# Nanobody variants against putative oocyte-secreted protein 1 homolog

The target was putative oocyte-secreted protein 1 homolog, from Eutheria.

Target sequence: MKTILGFKGLFYLHSLIWTCAGDWSAIQVHCTQFWFFARIKPTIFYNLYVNPDEVFLGDGCHVTHVLPNVYYEFFYHPHDCGIVTQPLQEVLLLKTKIRYISRDSTVRSEMPLSCVVHKQKCQ

Starting nanobody, numbered sequentially along the chain: QVQLQESGGGLVQAGGSLRLSCTTSGFTSSIYYMSWFRQAPGEEREFVGAIHVHIGLTDYADSVKGRFTISRDNAKNTFYLQMNSLKTEDTAVYYCAALSGRRYNLTDPESYDYWGQGTQVTVSS

Modelled complex:
């Protein structure tokens, strides 16, 4: 009896962990202390062709601009979208993620993103 | 008030080059893209290329990739379209356009809030 229940629980946890992967070549990230920019191809998640309404930055920020069938992009302030700022020695590290949330199924995926901001120098 | 003015159009032989200018004024931080469109007689406006105003990344229609280049000179508030290896099918009125706001399709002319008056480019054989 308990073996069947434990098997289901283990499979569910394994499936959730395994679905957090994407194609790093399908993403371009830039940032400064004033903006965060990411551009993704619709094929960013393996074996998926995502629609712009199914992908989000961070805690739920929508795609900002579309080049149809080529790129979806996000352009936001570093304090938006739940982007985490982590100060390091000489730089600021901005951390966030691209989230896929299927409209037609329970499929979900994430791709972590980071971007390094060098501290601005007065010139 | 955002204003755009094209210049540099004219007559050129096939295989030749021409540089168009788009002089801008009144741009705010909410302007995200400056794009070039073209329109031949009896046809709809066709996307040529775009430059992200803040980042400088460029994108081009397949028909012009490798031949056309968008650049800018921030000191002069001017964007350029360098057109090389011109073909007779490049004959059109060329427009620059500016896009503000979010959630817009870059290739759709209806996404663009501000337009120049256009400049004629004619490529002879």
């Amino acid at each position: 009896m308990k073996t069947i229940l434990g098997f289901k629980g283990l499979f569910y946890l394994h499936s959730l962990i395994w679905t957090c992967a994407g194609d790093w070549s399908a993403i371009q990230v830039h940032c400064t202390q004033f903006w965060f920019f990411a551009r993704i191809k619709p094929t960013i998640f393996y074996n998926l062709y995502v629609n712009p309404d199914e992908v989000f930055l961070g805690d739920g920020c929508h795609v900002t601009h579309v080049l149809p069938n080529v790129y979806y992009e996000f352009f936001y302030h570093p304090h938006d979208c739940g982007i985490v700022t982590q100060p390091l020695q000489e730089v600021l590290l901005l951390k966030t993620k691209i989230r896929y949330i299927s409209r037609d199924s329970t499929v979900r995926s994430e791709m972590p993103l980071s971007c390094v901001v060098h501290k601005q120098k007065c010139q | 008030q955002v204003q755009l003015q094209e210049s540099g159009g004219g007559l050129v032989q096939a295989g030749g080059s021409l540089r168009l200018s788009c002089t801008t004024s009144g741009f705010t931080s909410s302007i995200y893209y400056m794009s070039w469109f073209r329109q031949a007689p009896g046809e709809e406006r066709e996307f040529v290329g775009a430059i992200h105003v803040h980042i400088g990344l460029t994108d081009y229609a397949d028909s012009v990739k490798g031949r056309f280049t968008i650049s800018r000179d921030n000191a002069k508030n001017t964007f350029y379209l360098q057109m090389n290896s011109l073909k007779t099918e490049d004959t059109a009125v060329y427009y620059c356009a500016a896009l503000s706001g979010r959630r817009y399709n870059l290739t759709d002319p209806e996404s663009y809030d501000y337009w120049g008056q256009g400049t004629q480019v004619t490529v002879s054989s």

All structures and outcomes were computational predictions, not measurements.

## Trial 1

Asn105→Tyr changed a binder CDR3 residue that rested on target Pro68. The variant ranked higher and became the template. Tyrosine covered target Val66 as well as Pro68, and binder Leu99, Arg103 and Thr107 picked up contacts, so broader packing probably helped.

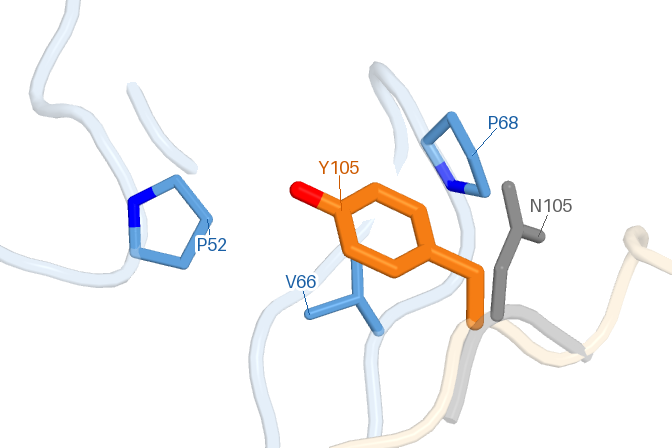
Asn105→Tyr is shown with the old side chain gray, the new one orange, and target Pro52, Val66 and Pro68 blue. These views use one predicted model apiece and draw its polar contacts as dashes; the discussion ignores those that don't recur across predictions.

## Trial 2

Asp59→Glu + Tyr105→Phe altered that tyrosine and a CDR2 aspartate, which formed a salt bridge with target Arg39 and a hydrogen bond with target Tyr71. The pair was predicted to destabilize the complex severely. Phe105 packed as before and Glu59 kept the salt bridge, but the Tyr71 bond disappeared, as did one between binder His52 and target Glu73. The longer acid may have fitted poorly, though neither substitution was tested alone.

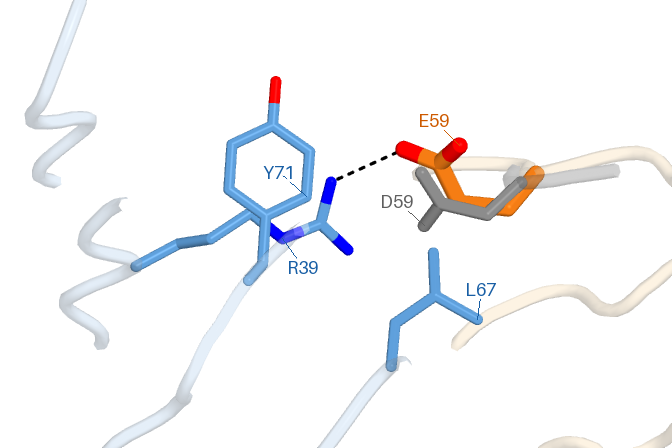
Asp59→Glu is shown with target Arg39, Leu67 and Tyr71.

## Trial 3

Ile55→Leu + Arg102→Tyr spanned two loops. In CDR2, Ile55 lay against target Trp35, Phe37 and Phe75; in CDR3, Arg102 touched target Thr64 and Tyr76 and hydrogen-bonded to the Phe75 backbone. This variant ranked lower. Tyr102 preserved the arginine's contacts, whereas Leu55 traded target Phe75 for His30, making leucine the likelier, but unproven, cause.

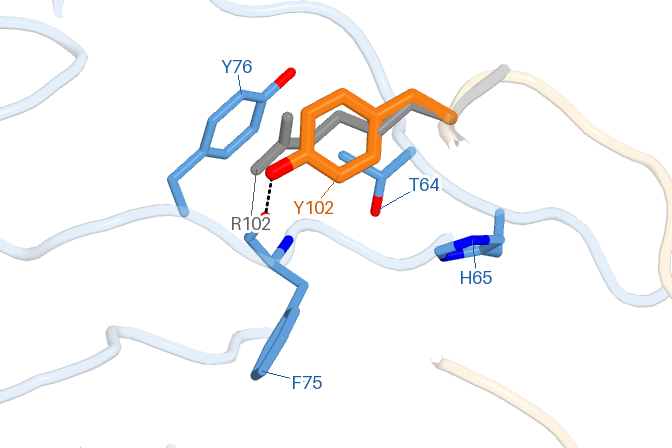
Arg102→Tyr appears beside target Thr64, His65, Phe75 and Tyr76.

## Trial 4

Gly101→Pro replaced a CDR3 residue whose backbone hydrogen-bonded to target His65. By the model, the result was far less likely to bind. Proline made no steady contact, and neighboring Arg102 lost its hold on target Thr64 and Phe75. Proline lacks an amide hydrogen and restricts the backbone, and either property could have upset the loop.

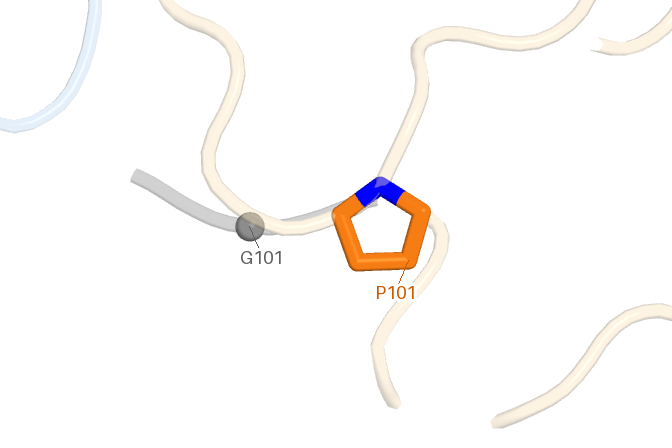
Gly101→Pro is shown with no target residue near enough to draw.

## Trial 5

Tyr104→Gly + Tyr105→Asp removed two rings from CDR3. Tyr104 made backbone hydrogen bonds with target Thr64 and Val66, while Tyr105 lay on target Val66 and Pro68. The combination was predicted to stabilize the complex and became the template.

Both positions kept those contacts, and binder Arg103 gained packing on target Thr64, although binder His52 and Asp59 each lost a hydrogen bond. Position 104 held the target strand through its main chain, so glycine may have eased that pairing, but this trial could not separate the two substitutions.

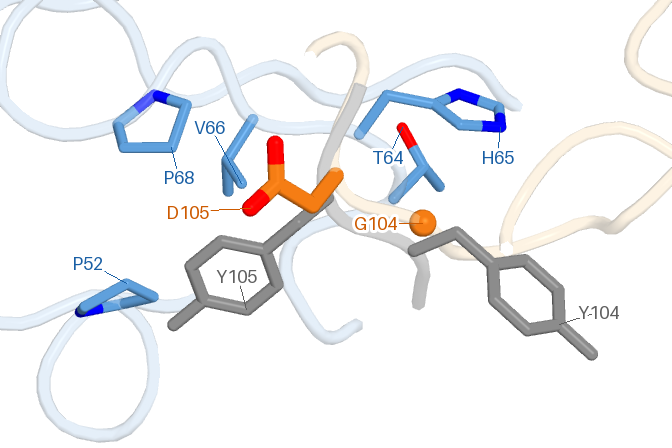
Tyr104→Gly + Tyr105→Asp is shown with target Pro52, Thr64, His65, Val66 and Pro68.

## Trial 6

Asp59→Ile removed a carboxylate that paired with target Arg39 but also sat near the like charge of target Glu73. The ranking hardly moved, and the template stayed. Isoleucine packed against target Arg39 and Leu67, so nonpolar contact and reduced repulsion may have offset the lost salt bridge.

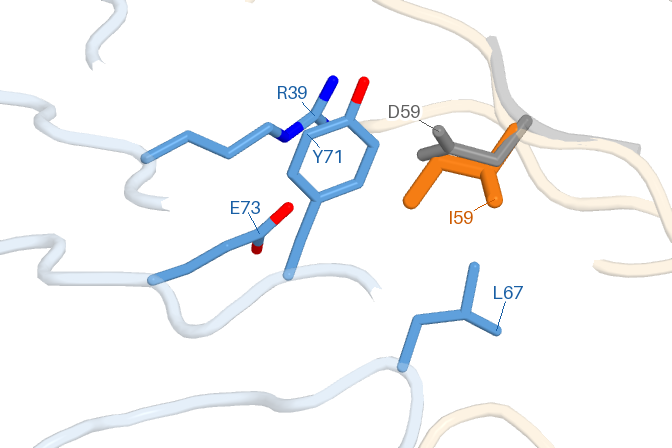
Asp59→Ile appears with target Arg39, Leu67, Tyr71 and Glu73.

## Trial 7

Gly104→Met put a side chain back on the residue paired with the backbone of target Thr64 and Val66. The variant was expected to be a weaker binder. Methionine kept only the Val66 bond, and the Thr64 bond shifted to binder Arg103. This supported the idea that glycine suited the local backbone geometry.

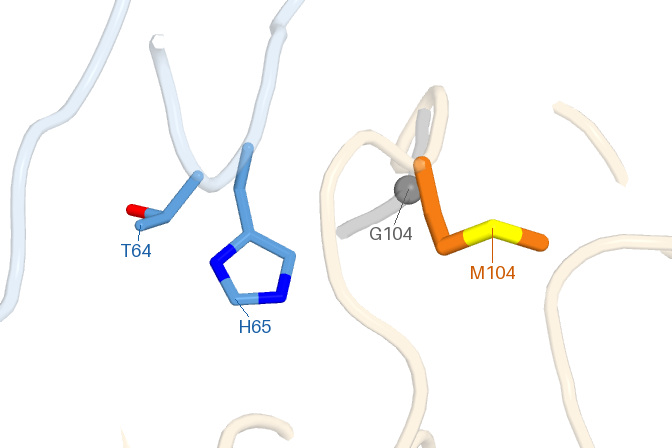
Gly104→Met is shown beside target Thr64 and His65.

## Trial 8

Arg103→Met took the charge off a CDR3 side chain lying along target His62 and Thr64. Predicted stability was essentially unchanged, and arginine was retained. Methionine touched the same residues, suggesting that the charge contributed little.

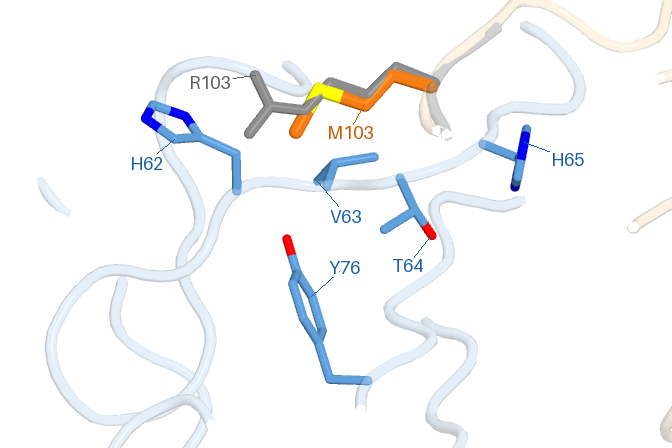
Arg103→Met appears with target His62 through His65 and Tyr76.

## Trial 9

Ile55→Val trimmed one carbon from the side chain facing target Trp35, Phe37 and Phe75. The model judged this variant more likely to bind, and it became the template. Valine still reached all three rings, while binder His52 gained contact with target Phe37 and binder Tyr33 with target Glu73. The smaller residue probably let its neighbors settle closer.

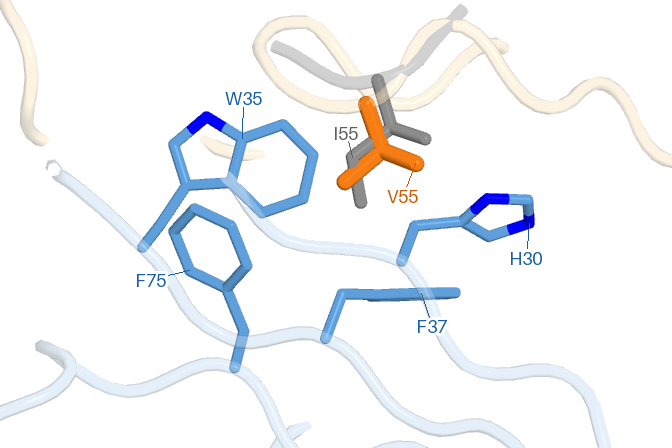
Ile55→Val is shown among target His30, Trp35, Phe37 and Phe75.

## Trial 10

Arg103→Tyr placed a ring where arginine met target His62 and Thr64. It ranked about level with the template and was not kept. Tyrosine held Thr64 and exchanged His62 for target Val63, apparently an even trade.

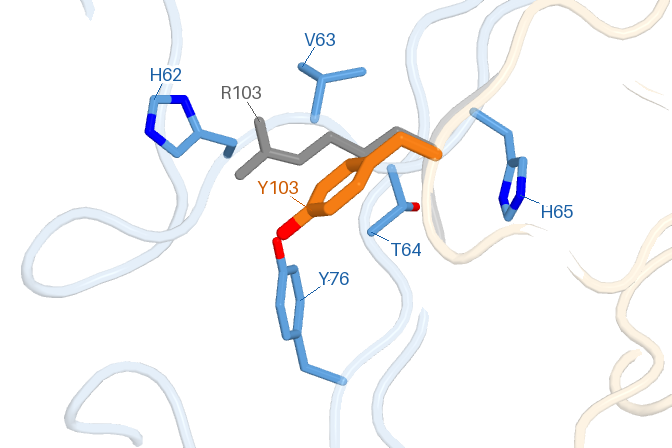
Arg103→Tyr appears beside target His62 through His65 and Tyr76.

## Trial 11

Thr107→Phe enlarged a CDR3 residue that only grazed target Leu67 and Pro68. The substitution was predicted to destabilize the complex. Phenylalanine packed against both, and binder Leu106 also reached Leu67, but the binder's framework residue Phe47 lost its contact there. The new ring may have displaced a better existing arrangement.

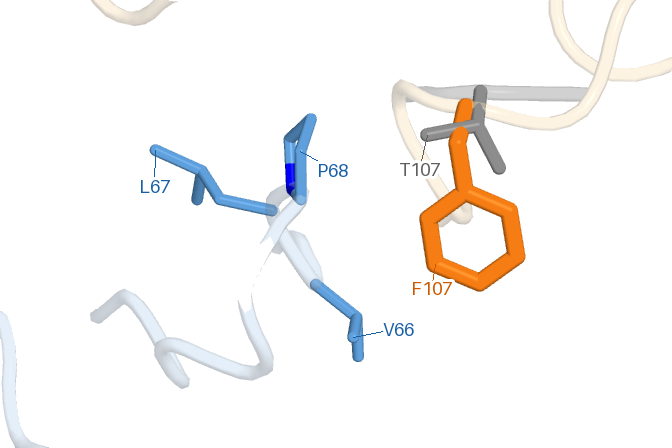
Thr107→Phe is shown with target Val66, Leu67 and Pro68.

## Trial 12

Arg103→Gln put a neutral amide at the contact with target His62 and Thr64. Binding was predicted to be about as likely as before, so the template stood. Glutamine stayed on Thr64 and hydrogen-bonded to the backbone of target Val63, perhaps compensating for the lost His62 contact.

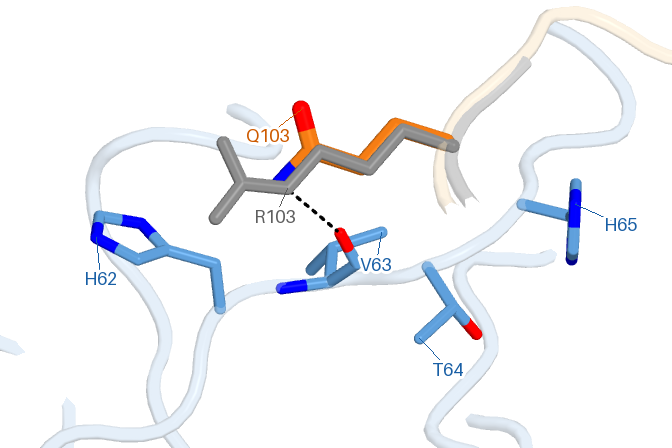
Arg103→Gln appears with target His62, Val63, Thr64 and His65.

## Trial 13

Val55→Tyr introduced a large aromatic side chain where valine nestled against target Trp35, Phe37 and Phe75. The variant ranked far lower. Tyrosine gained a hydrogen bond to target His30 but lost Phe75. It was probably too bulky for the site, a cost the new bond did not repay.

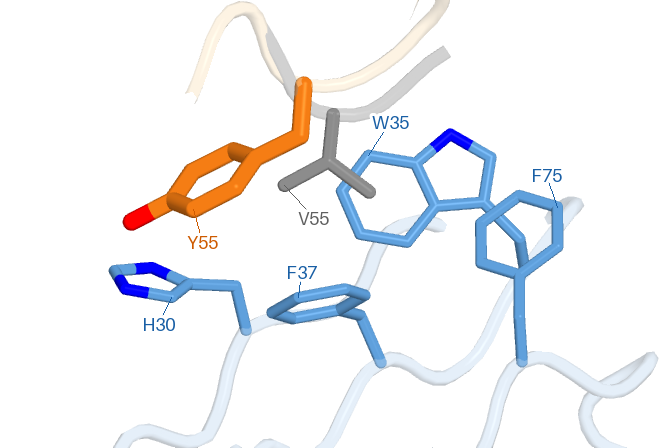
Val55→Tyr is shown among target His30, Trp35, Phe37 and Phe75.

## Trial 14

Leu99→Glu put a charge on a CDR3 residue that leaned against target His65. A much weaker binder was predicted. Glutamate kept the contact and added a hydrogen bond to His65, while binder Phe47 and Arg103 lost packing on target Leu67 and Thr64, respectively. Stripping water from a carboxylate may have cost more than the bond returned.

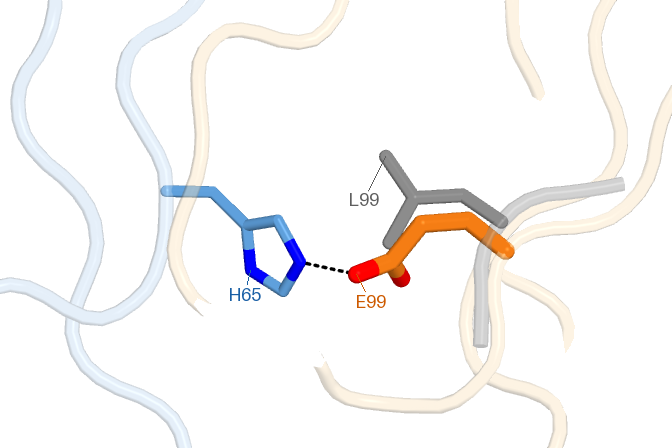
Leu99→Glu appears next to target His65.

## Trial 15

Asp105→Asn restored the starting residue at the contact with target Val66 and Pro68. The ranking was much the same, and aspartate stayed. Asparagine touched both residues too. The negative charge therefore seemed unnecessary, which pointed toward Gly104 as the likelier source of the gain in trial 5.

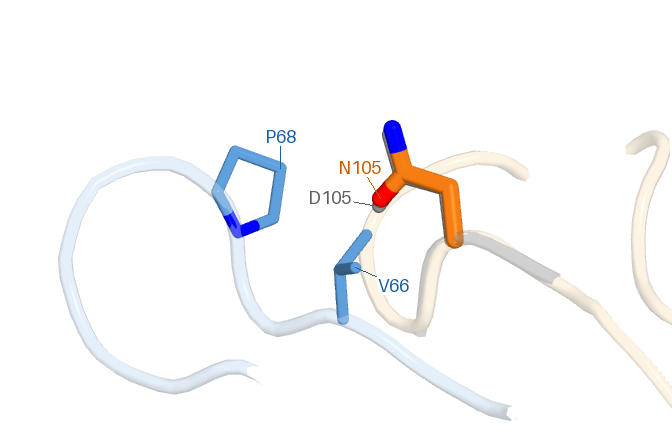
Asp105→Asn is shown with target Val66 and Pro68.

## Trial 16

Arg103→Tyr + Asp105→Thr changed both neighbors of Gly104, the first touching target His62 and Thr64, the second target Val66 and Pro68. The pair had no clear effect on predicted stability and was not carried forward. Tyr103 again lay on target Val63 and Thr64, and Thr105 kept only Pro68. Both positions appeared tolerant in this template.

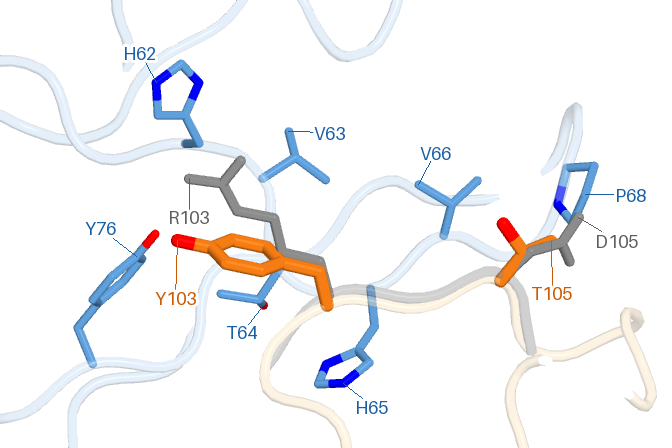
Arg103→Tyr + Asp105→Thr appears with target His62 through Val66, Pro68 and Tyr76.

## Trial 17

Val55→Leu lengthened the side chain seated on target Trp35, Phe37 and Phe75. By the model, binding became less likely. Leucine kept all three contacts and reached target His30, but binder His52 lost target Phe37. Together with the isoleucine and tyrosine results, this suggested that anything larger than valine crowded the site.

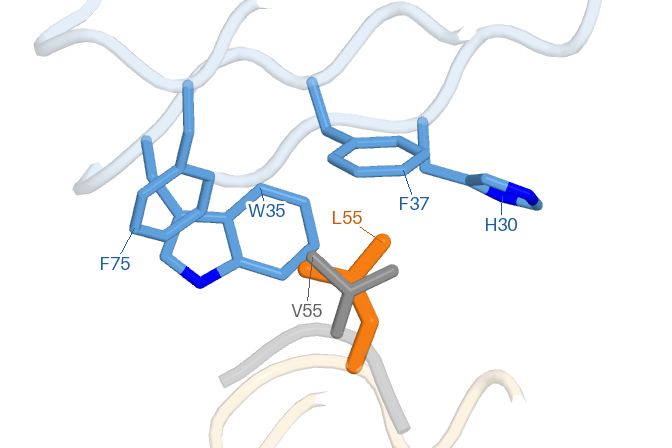
Val55→Leu is shown among target His30, Trp35, Phe37 and Phe75.

## Trial 18

Leu106→Tyr replaced a CDR3 residue that touched target His65 and Val66 and paired with the Val66 backbone. The variant was expected to bind about as well as the template, which was retained. Tyrosine kept the backbone bond, reached target Leu67 and hydrogen-bonded to target Arg39. Binder Phe47 and Asp59 lost contact with Leu67, so gains and losses may have cancelled.

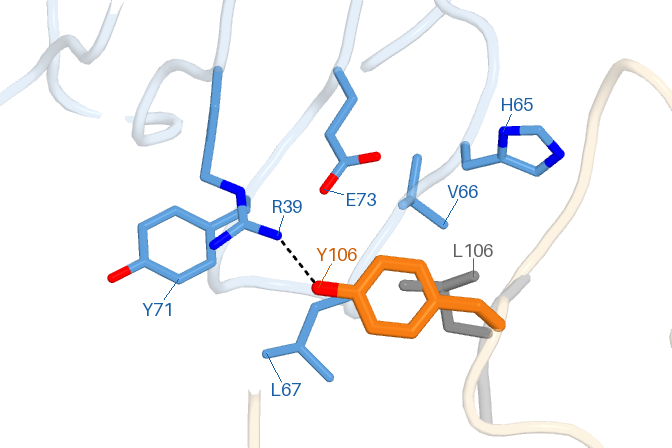
Leu106→Tyr appears with target Arg39, His65, Val66, Leu67, Tyr71 and Glu73.

## The final design and what the target favored

The best design was the template from trial 9. It carried Ile55→Val + Tyr104→Gly + Asn105→Asp relative to the start, ranked far higher than that nanobody, and had a confidently predicted interface.

Final sequence: QVQLQESGGGLVQAGGSLRLSCTTSGFTSSIYYMSWFRQAPGEEREFVGAIHVHVGLTDYADSVKGRFTISRDNAKNTFYLQMNSLKTEDTAVYYCAALSGRRGDLTDPESYDYWGQGTQVTVSS

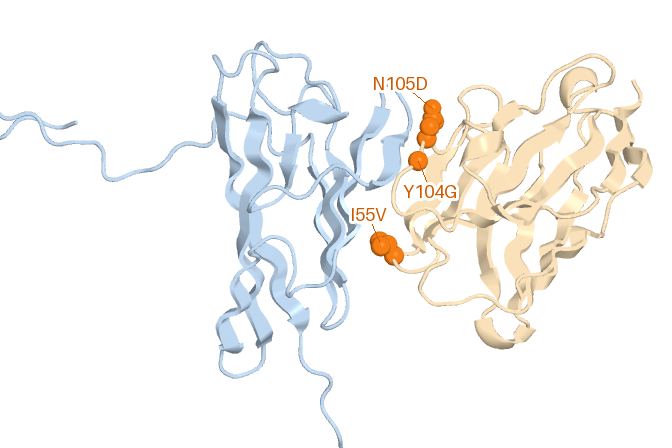
The whole complex is shown with the target pale blue, the binder pale orange, and side chains differing from the start as orange spheres.

The predictions favored a binder that held two adjoining surfaces. Along the target strand from Thr64 to Val66, CDR3 made backbone hydrogen bonds through positions 101, 104 and 106. Glycine was preferred to proline at 101 and to methionine at 104, while 106 accepted leucine or tyrosine. Nonpolar Leu99 in the binder suited target His65 far better than an acid did.

On the target's aromatic patch of Trp35, Phe37 and Phe75, the model favored a small, branched hydrophobic residue at binder position 55, with valine the best of those tried. Binder Tyr32, His52, His54 and Leu57 completed that packing, though they were never varied.

Binder positions 103 and 105 tolerated several side chains and needed no charge, and 59 accepted aspartate or isoleucine, with glutamate suspect. The predictions argued against extra bulk at 55, 104 and 107, proline at 101 and a carboxylate at 99, even where the substitution added a contact or a hydrogen bond.